Designing a minibinder against a Streptomyces TetR family protein

Target sequence: MQADDPVEAIDAFFALWRDRLVESGFRSGCPIVAVAVETNDEAPQLARSAATVFARWQEALAALFVRHGLPEERGKRLSAFIIAAVEGAVIMCRAEQSTAPLEATATEIHDLLAYTLRDRPGTGHPPQL

Starting binder, 81 residues: SDSREEFTLIMVEALVDLFIPAIENDPDKDDLIKAFKKLKKILKENGIDPIFEKVFKKLKKSSGVDRSLFKEVFKDVFDSD

In silico complex, binder last:
């Protein structure tokens, strides 16, 4: 990971999916999810391997978060959440024939990451009246 | 277009990673033929069938893979059309 701002990296990944969905007329989906859901009993070795691919994606993403200051367990949970959210949003985009679910998801994850990964100076909270 | 090539690269690498454990854990010819035919169908149904040959070609070049086995698998998977 070279220029590795996690917020920028995640935003770029959402943009790749948006472009792919639009270009394909909302016909494309993640092949790893497709293998996981569509394999049934015909190729069970592929279904088992899908979990390995998801785990590798989660590990790579968690490592990025840990390098940027998250505790390991928080980085793992956040990585699992982001991957699940992307996969779910892509499915919803296909069903709705719209990028709206992906854009909403990308916005919420952007805000979450920007907040989560900010430096943690001792912020005295301004009083709220 | 650049976005399409980057997406293709990411998906090819993911699919190679999907297949490596399957090949290493069960190198049976008939099981591999079934797995590749299933992948080919899934990719076609999801509008990304052009990456199938790229995945197969990359797997054939992977270290530890029996090249004779892959020639037989390739013939069955691609010539059955």
């Amino acid at each position: 990971m070279q220029a590795d701002d996690p917020v920028e990296a995640i935003d770029a990944f959402f943009a790749l999916w948006r472009d792919r969905l639009v270009e394909s007329g909302f016909r494309s989906g993640c092949p790893i999810v497709a293998v996981a859901v569509e394999t049934n009993d015909e190729a069970p070795q592929l279904a088992r391997s899908a979990a390995t691919v998801f785990a590798r994606w989660q590990e790579a993403l968690a490592a990025l978060f840990v390098r940027h200051g998250l505790p390991e367990e928080r980085g793992k949970r956040l990585s699992a959440f982001i991957i699940a959210a992307v996969e779910g949003a892509v499915i919803m985009c296909r069903a709705e024939q719209s990028t709206a679910p992906l854009e909403a998801t990308a916005t919420e994850i952007h805000d979450l990451l920007a907040y989560t990964l900010r430096d943690r100076p001792g912020t005295g909270h301004p009083p709220q009246l | 277009s650049d976005s399409r090539e980057e997406f293709t690269l990411i998906m090819v690498e993911a699919l190679v990673d999907l297949f490596i454990p399957a090949i290493e854990n069960d190198p049976d010819k008939d099981d591999l033929i079934k797995a590749f035919k299933k992948l080919k169908k899934i990719l076609k149904e999801n509008g990304i069938d052009p990456i199938f040959e790229k995945v197969f070609k990359k797997l054939k070049k992977s270290s530890g893979v029996d090249r004779s086995l892959f020639k037989e698998v390739f013939k069955d998977v691609f010539d059955s059309d």

The target was a TetR family transcriptional regulator C-terminal domain-containing protein from Streptomyces, possibly a single domain of it. Its largely helical site combined nonpolar residues, including Leu16, Trp17, Pro31, Ile32, Val35 and Trp57, with charged ones such as Glu23, Glu38, Glu42 and Arg56. The starting binder met this surface mainly through its first two helices.

All structures and binding effects described here were predicted by computation, and none was measured. At each step, a script made replacements in the current lead, the best binder up to that point.

1. Phe7Trp/Pro21Leu changed two residues in binder helix 1. Phe7 had rested against target Trp17 and Arg20, while Pro21 had only grazed target Ser49. Predicted binding became much stronger, and this design became the current lead. Trp7 kept both partners and added target Leu16, and Leu21 lay against target Ser49, Thr52 and Arg56. Both larger side chains probably buried more surface, and removing a proline may have steadied the helix, but their contributions could not be separated.

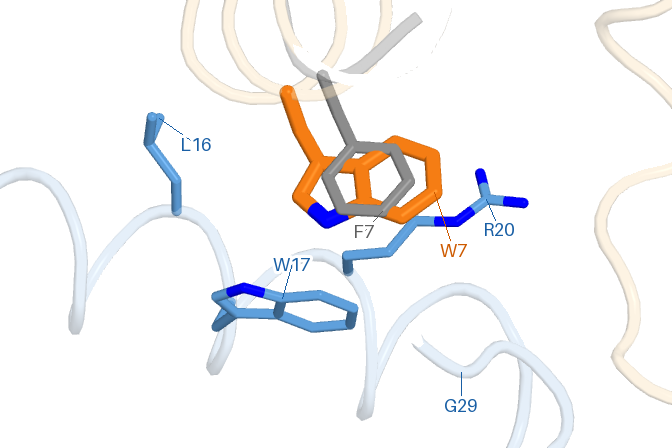
Phe7Trp, with the old side chain in gray, the new one in orange, and target Leu16, Trp17, Arg20 and Gly29 in blue. These views use one predicted model apiece and draw its polar contacts as dashes; a bond that most other predictions lack is treated as absent in the text.

2. Ile10Val/Leu15Phe altered helix 1 where Ile10 had touched target Phe13 and Leu15 had touched target Pro31. Predicted binding was much weaker, and the pair was dropped. Phe15 reached target Pro31 and Ile32, but Val10 made no lasting contact, and binder Asn25 lost its hydrogen bond to target Ser49. The shorter valine may have left a gap, or the new ring may have crowded the helix.

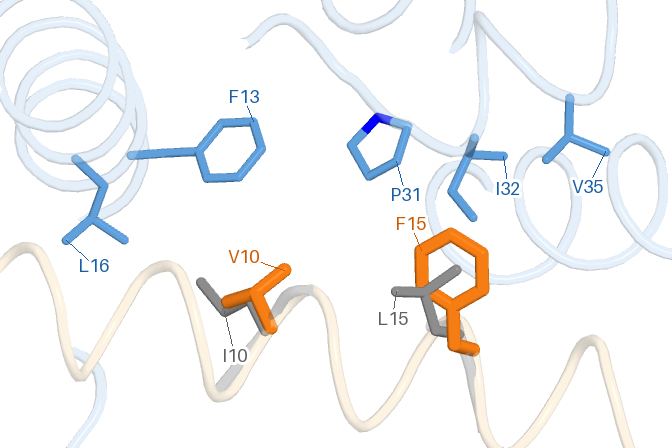
Ile10Val/Leu15Phe beside target Phe13, Pro31 and Ile32.

3. Arg4Lys/Ile48Leu made two conservative replacements. Arg4, in helix 1, had formed a salt bridge with target Glu23, and Ile48, in helix 3, had contacted target Pro31. Predicted binding was essentially unchanged, so the current lead stayed. Lys4 still touched Glu23 without the salt bridge, while Leu48 met target Ser28 as well as Pro31. Either both changes mattered little or their effects cancelled.

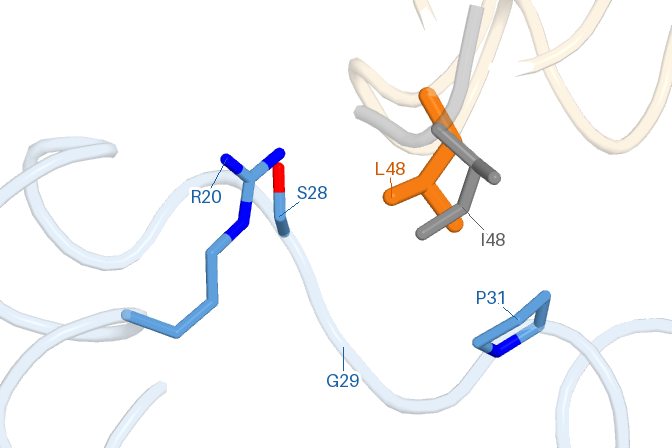
Ile48Leu near target Ser28, Gly29 and Pro31.

4. Leu18Tyr/Ile42Val replaced a helix 1 leucine that had contacted target Val35 and Ala50, and a helix 2 isoleucine that had contacted target Ala34 and Glu38. The design was set aside with much weaker predicted binding. Tyr18 met target Leu46, Ser49 and Val53, and Val42 met target Pro31 and Ala34. The whole binder shifted, and its Arg4 lost the salt bridge to target Glu23. Tyrosine may have been too bulky for the leucine's space.

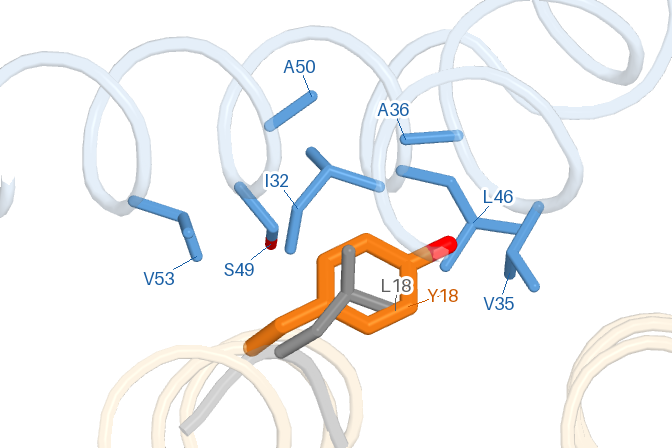
Leu18Tyr among target Val35, Leu46, Ser49, Ala50 and Val53.

5. Ile10Phe/Glu45Lys changed the helix 1 residue that had touched target Phe13 and a helix 2 glutamate that had sat near the like charge of target Glu38. Predicted binding was stronger, and both replacements joined the current lead. Phe10 spanned target Phe13 and Trp57, while Lys45 formed a salt bridge with Glu38. Wider aromatic packing and the exchange of repulsion for attraction were both plausible causes.

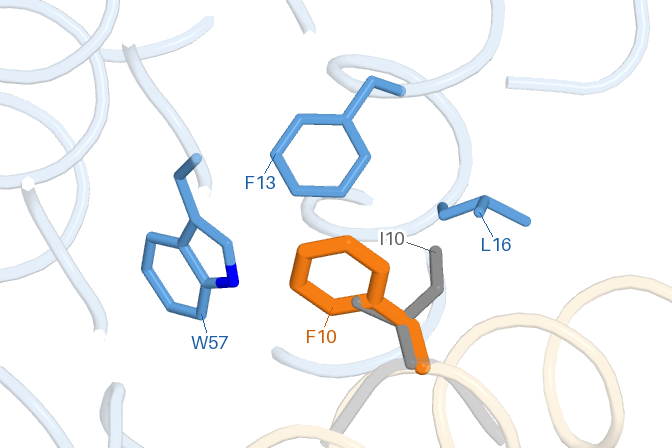
Ile10Phe with target Phe13, Leu16 and Trp57.

6. Leu43Met/Lys45Glu acted on helix 2, where Leu43 had leaned on target Pro31 and Lys45 had paired with target Glu38. Predicted binding weakened, and neither replacement was kept. Met43 had no consistent partner. Glu45 gained a backbone hydrogen bond to target Arg94 but again faced the negative Glu38. This fitted a preference for positive charge at binder position 45, although the lost Pro31 contact could also have contributed.

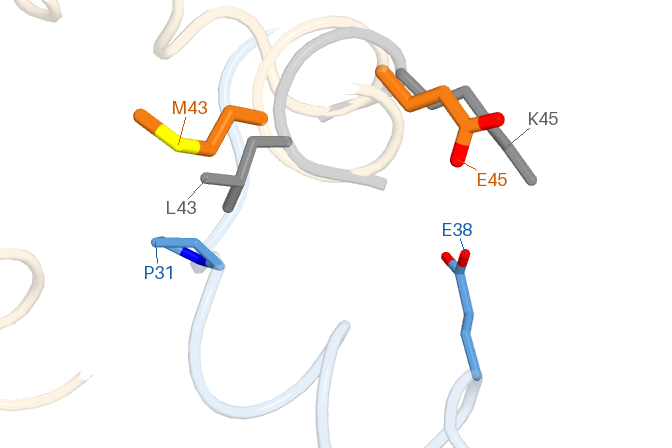
Leu43Met/Lys45Glu beside target Pro31 and Glu38.

7. Leu18Ile/Lys38Ala involved both main helices. Leu18 had nestled among target Ile32, Val35, Ser49 and Ala50, while Lys38, in helix 2, had touched target Thr39 and formed a salt bridge with target Glu42. Weaker predicted binding left the current lead in place. Ile18 retained the leucine's partners and added a backbone hydrogen bond to Ser49, whereas Ala38 hardly reached Glu42. Losing the lysine's contacts seemed the likelier cost.

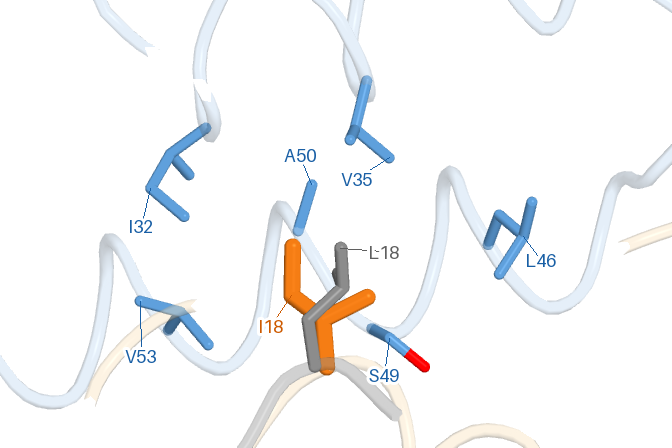
Leu18Ile among target Ile32, Val35, Ser49 and Ala50.

8. Trp7Tyr/Asp31Asn replaced the tryptophan lying against target Leu16, Trp17 and Arg20, and a helix 2 aspartate that had brushed target Gln45. Predicted binding was weaker, and the pair was discarded. Both new residues kept the same partners, so their contacts did not explain the result. Nearby, binder Glu6 lost touch with Leu16, and the smaller ring may have covered that patch less fully.

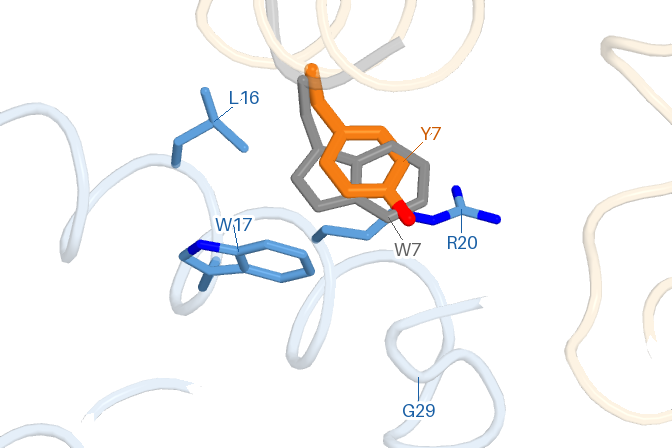
Trp7Tyr with target Leu16, Trp17 and Arg20.

9. Phe36Trp/Asn46Thr changed helix 2. Phe36 had contacted target Leu46. Asn46 had touched target Ala34, hydrogen bonded to target Glu38 and Arg94, and bonded backbone to backbone with target Gly29. Predicted binding came out weaker, so the current lead remained. Trp36 found no stable contact, and Thr46 only skimmed target Arg20, Ser28 and Pro31. Threonine, shorter and lacking an amide, probably could not sustain the polar network, though the lost Leu46 contact may also have mattered.

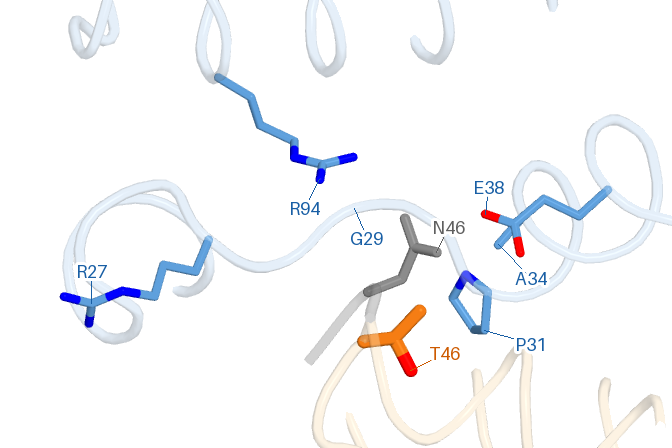
Asn46Thr near target Gly29, Ala34, Glu38 and Arg94.

10. Phe10Ile/Ala22Asp altered helix 1, where Phe10 had spanned target Phe13 and Trp57 and Ala22 had made a backbone hydrogen bond to target Ser49. Predicted binding was much weaker, and the design went no further. Asp22 formed a salt bridge with target Arg48, but Ile10 held no regular contact. The binder shifted, and its Ser3 let go of target Asp19. The new charge pair apparently could not offset the lost packing and may itself have encouraged the shift.

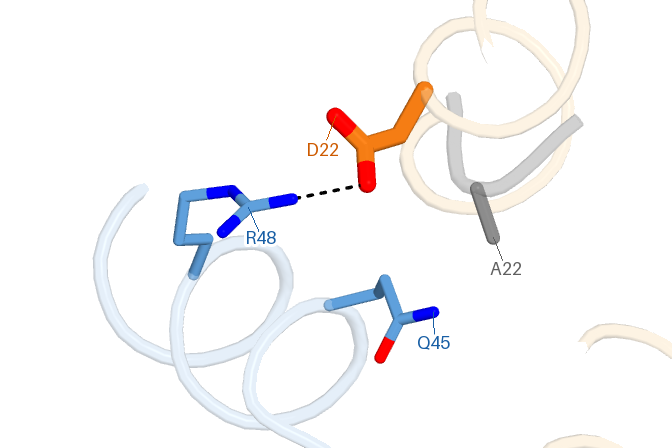
Ala22Asp near target Gln45 and Arg48, with the old binder laid onto the new pose.

11. Glu6Arg/Ala14Val also lay in helix 1. Glu6 had touched target Leu16, and Ala14 had fitted against target Ile32 and Trp57. The result was weaker predicted binding, and neither change was retained. Arg6 scarcely met Leu16. Val14 kept the alanine's partners, but binder Asp17 lost its salt bridge to target Arg56. A branched side chain in a tight space may have nudged the helix outward.

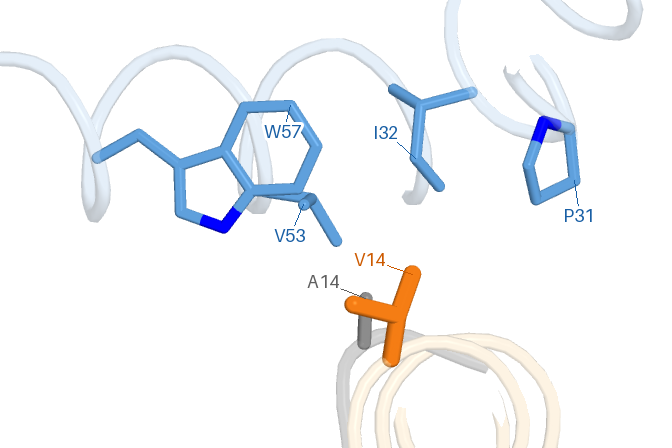
Ala14Val beside target Pro31, Ile32, Val53 and Trp57.

12. Asp26His/Lys45Phe replaced a loop aspartate that had contacted target Gln45 and the lysine paired with target Glu38. Predicted binding became much weaker, and the current lead stood. His26 still met Gln45, but Phe45 made only glancing contact with target Arg94. An uncharged ring cannot form a salt bridge, so losing the pairing with Glu38 was a likely part of the cost.

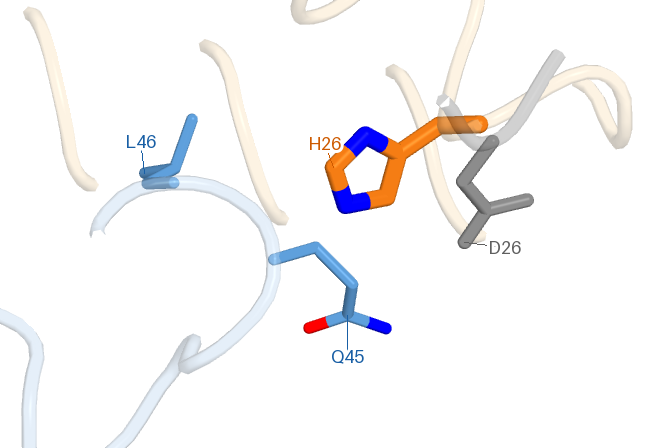
Asp26His with target Gln45 and Leu46.

13. Asp26His/Ile48Tyr combined the same loop replacement, next to target Gln45, with one at the helix 3 isoleucine that had rested on target Pro31. This pair gave weaker predicted binding and was dropped. His26 touched target Gln45 and Leu46. Tyr48 contacted target Gly29 and Pro31 and hydrogen bonded to the Gly29 backbone, while binder Asn46 lost its own bond there, suggesting competition. Because His26 appeared in both this step and the previous one, it could have contributed to either decline.

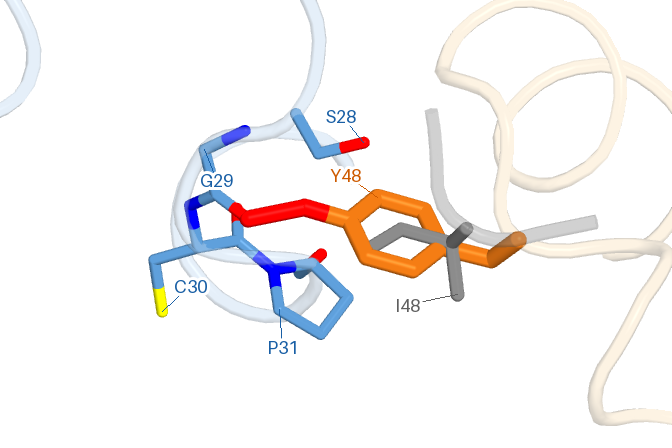
Ile48Tyr near target Ser28, Gly29, Cys30 and Pro31.

14. Leu18Tyr/Leu39Met changed the leucine seated among target Ile32, Val35, Ser49 and Ala50, and a helix 2 leucine that had touched target Leu46. Predicted binding was much weaker, and neither replacement was carried forward. Tyr18 gained target Val53 and Leu46, hydrogen bonding to the latter's backbone, but lost Ile32. Met39 switched to Val35. Tyr18 had now accompanied a large decline alongside two different replacements, which strengthened the inference that it fitted poorly.

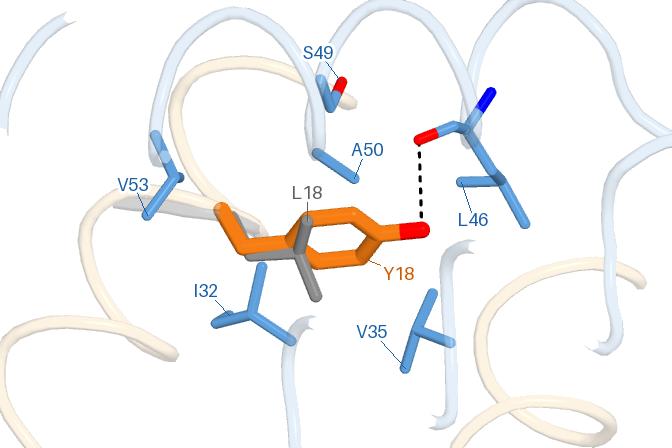
Leu18Tyr among target Ile32, Val35, Leu46 and Val53.

15. Leu39Val/Glu53Lys shortened the leucine that had contacted target Leu46 and reversed the charge of a helix 3 residue with no regular target partner. Predicted binding stayed about the same, and the current lead was retained. Val39 still reached Leu46, and Lys53 remained unengaged. The preserved contacts probably explained the tolerance.

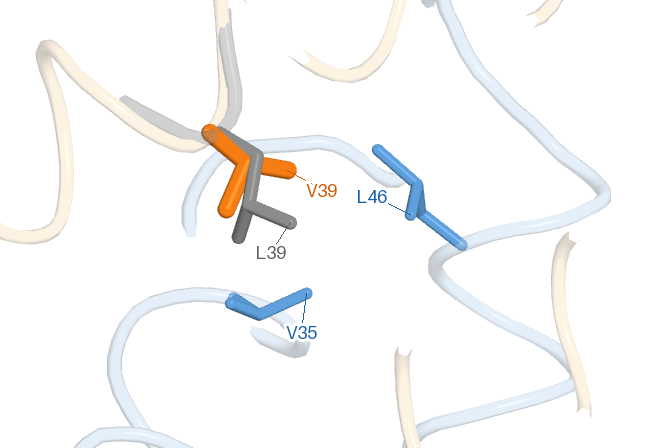
Leu39Val beside target Val35 and Leu46.

16. Ala14Ile/Leu21Met returned to helix 1, where Ala14 had met target Ile32 and Trp57 and Leu21 had met target Ser49, Thr52 and Arg56. Much weaker predicted binding ruled the pair out. Ile14 kept only Ile32, and Met21 traded Ser49 for target Val53. Binder Leu18 lost target Ala50, as it had in step 11. Together, the two steps suggested little spare room at binder position 14, though neither isolated that replacement.

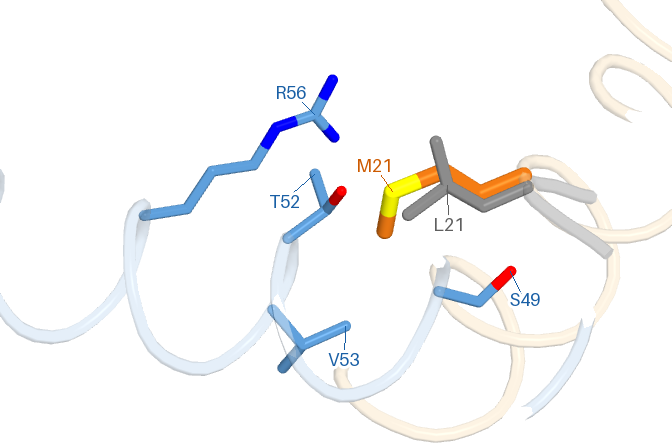
Leu21Met with target Ser49, Thr52, Val53 and Arg56.

17. Ser3His/Leu43Val replaced a helix 1 serine that had hydrogen bonded to target Asp19 and the helix 2 leucine against target Pro31. Predicted binding weakened, leaving the current lead unchanged. His3 preserved the hydrogen bond and added contacts with target Ala15 and Leu16, but Val43 no longer held Pro31. Methionine had lost the same contact in step 6, so leucine's particular reach and shape probably mattered.

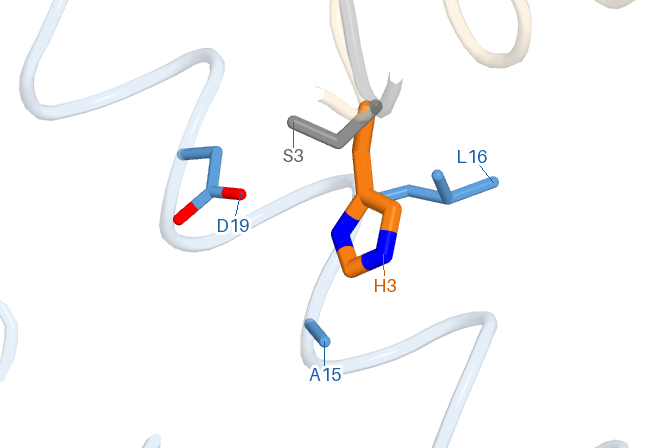
Ser3His near target Ala15, Leu16 and Asp19.

18. Leu21Tyr/Leu32Ser changed the leucine lying on target Ser49, Thr52 and Arg56, and a helix 2 leucine in faint contact with target Gln45. Predicted binding was weaker, and the pair was not kept. Tyr21 added target Val53 and a hydrogen bond to Arg56, while Ser32 stayed marginal. However, binder Asn25 and Asn46 lost hydrogen bonds to target Ser49 and Gly29, respectively. The ring may have disturbed the fit, or serine may have loosened the binder's own packing.

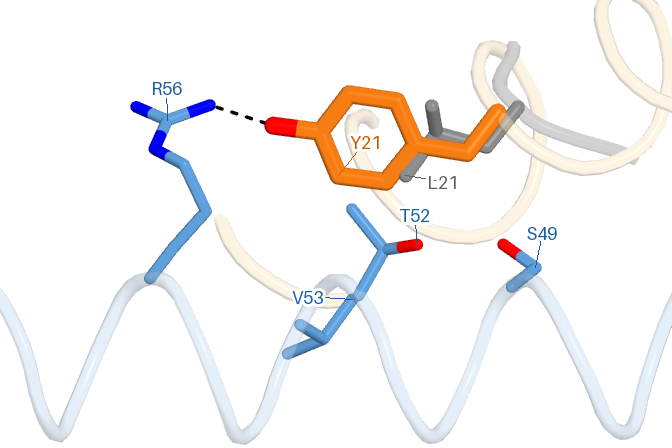
Leu21Tyr with target Ser49, Thr52, Val53 and Arg56.

The best design overall came from step 5 and carried Phe7Trp/Ile10Phe/Pro21Leu/Glu45Lys. Its predicted binding was much stronger than that of the starting binder, and its interface was modelled with confidence.

Final sequence: SDSREEWTLFMVEALVDLFILAIENDPDKDDLIKAFKKLKKILKKNGIDPIFEKVFKKLKKSSGVDRSLFKEVFKDVFDSD

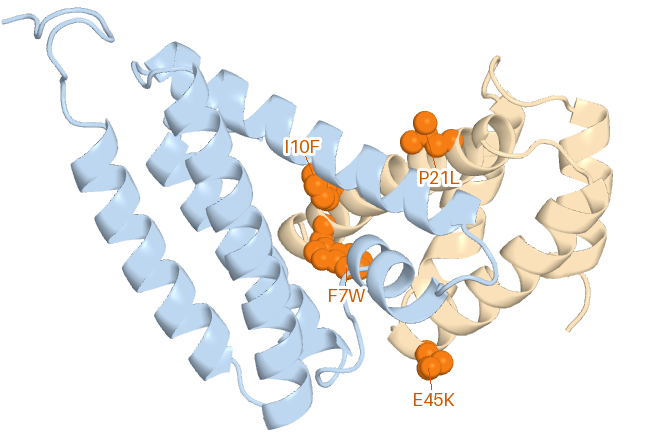
The whole final complex, with the target in pale blue, the binder in pale orange and the side chains that differ from the start as orange spheres.

Since replacements always came in pairs, the preferences at single positions remained inferences. The predictions favored a nonpolar face on binder helix 1, sized to match the target. That meant tryptophan at position 7 against target Leu16, Trp17 and Arg20, phenylalanine at 10 against target Phe13 and Trp57, and a small alanine at 14. Leucine suited position 15 by target Pro31, position 18 by target Ile32 and Val35, and position 21 by target Thr52.

On binder helix 2, the predictions favored lysines at 38 and 45 opposite target Glu42 and Glu38, leucine at 43 on target Pro31, and asparagine at 46 for hydrogen bonds to target Gly29, Glu38 and Arg94. Binder positions 39 and 48 appeared to tolerate valine and leucine, respectively.

The predictions argued against binders with extra bulk at 14, aromatic rings at 15, 18, 21 or 48, smaller side chains at 7 or 10, aspartate at 22, or the loss of either of those lysines. They also argued against gaining a hydrogen bond or salt bridge at the expense of the surrounding fit.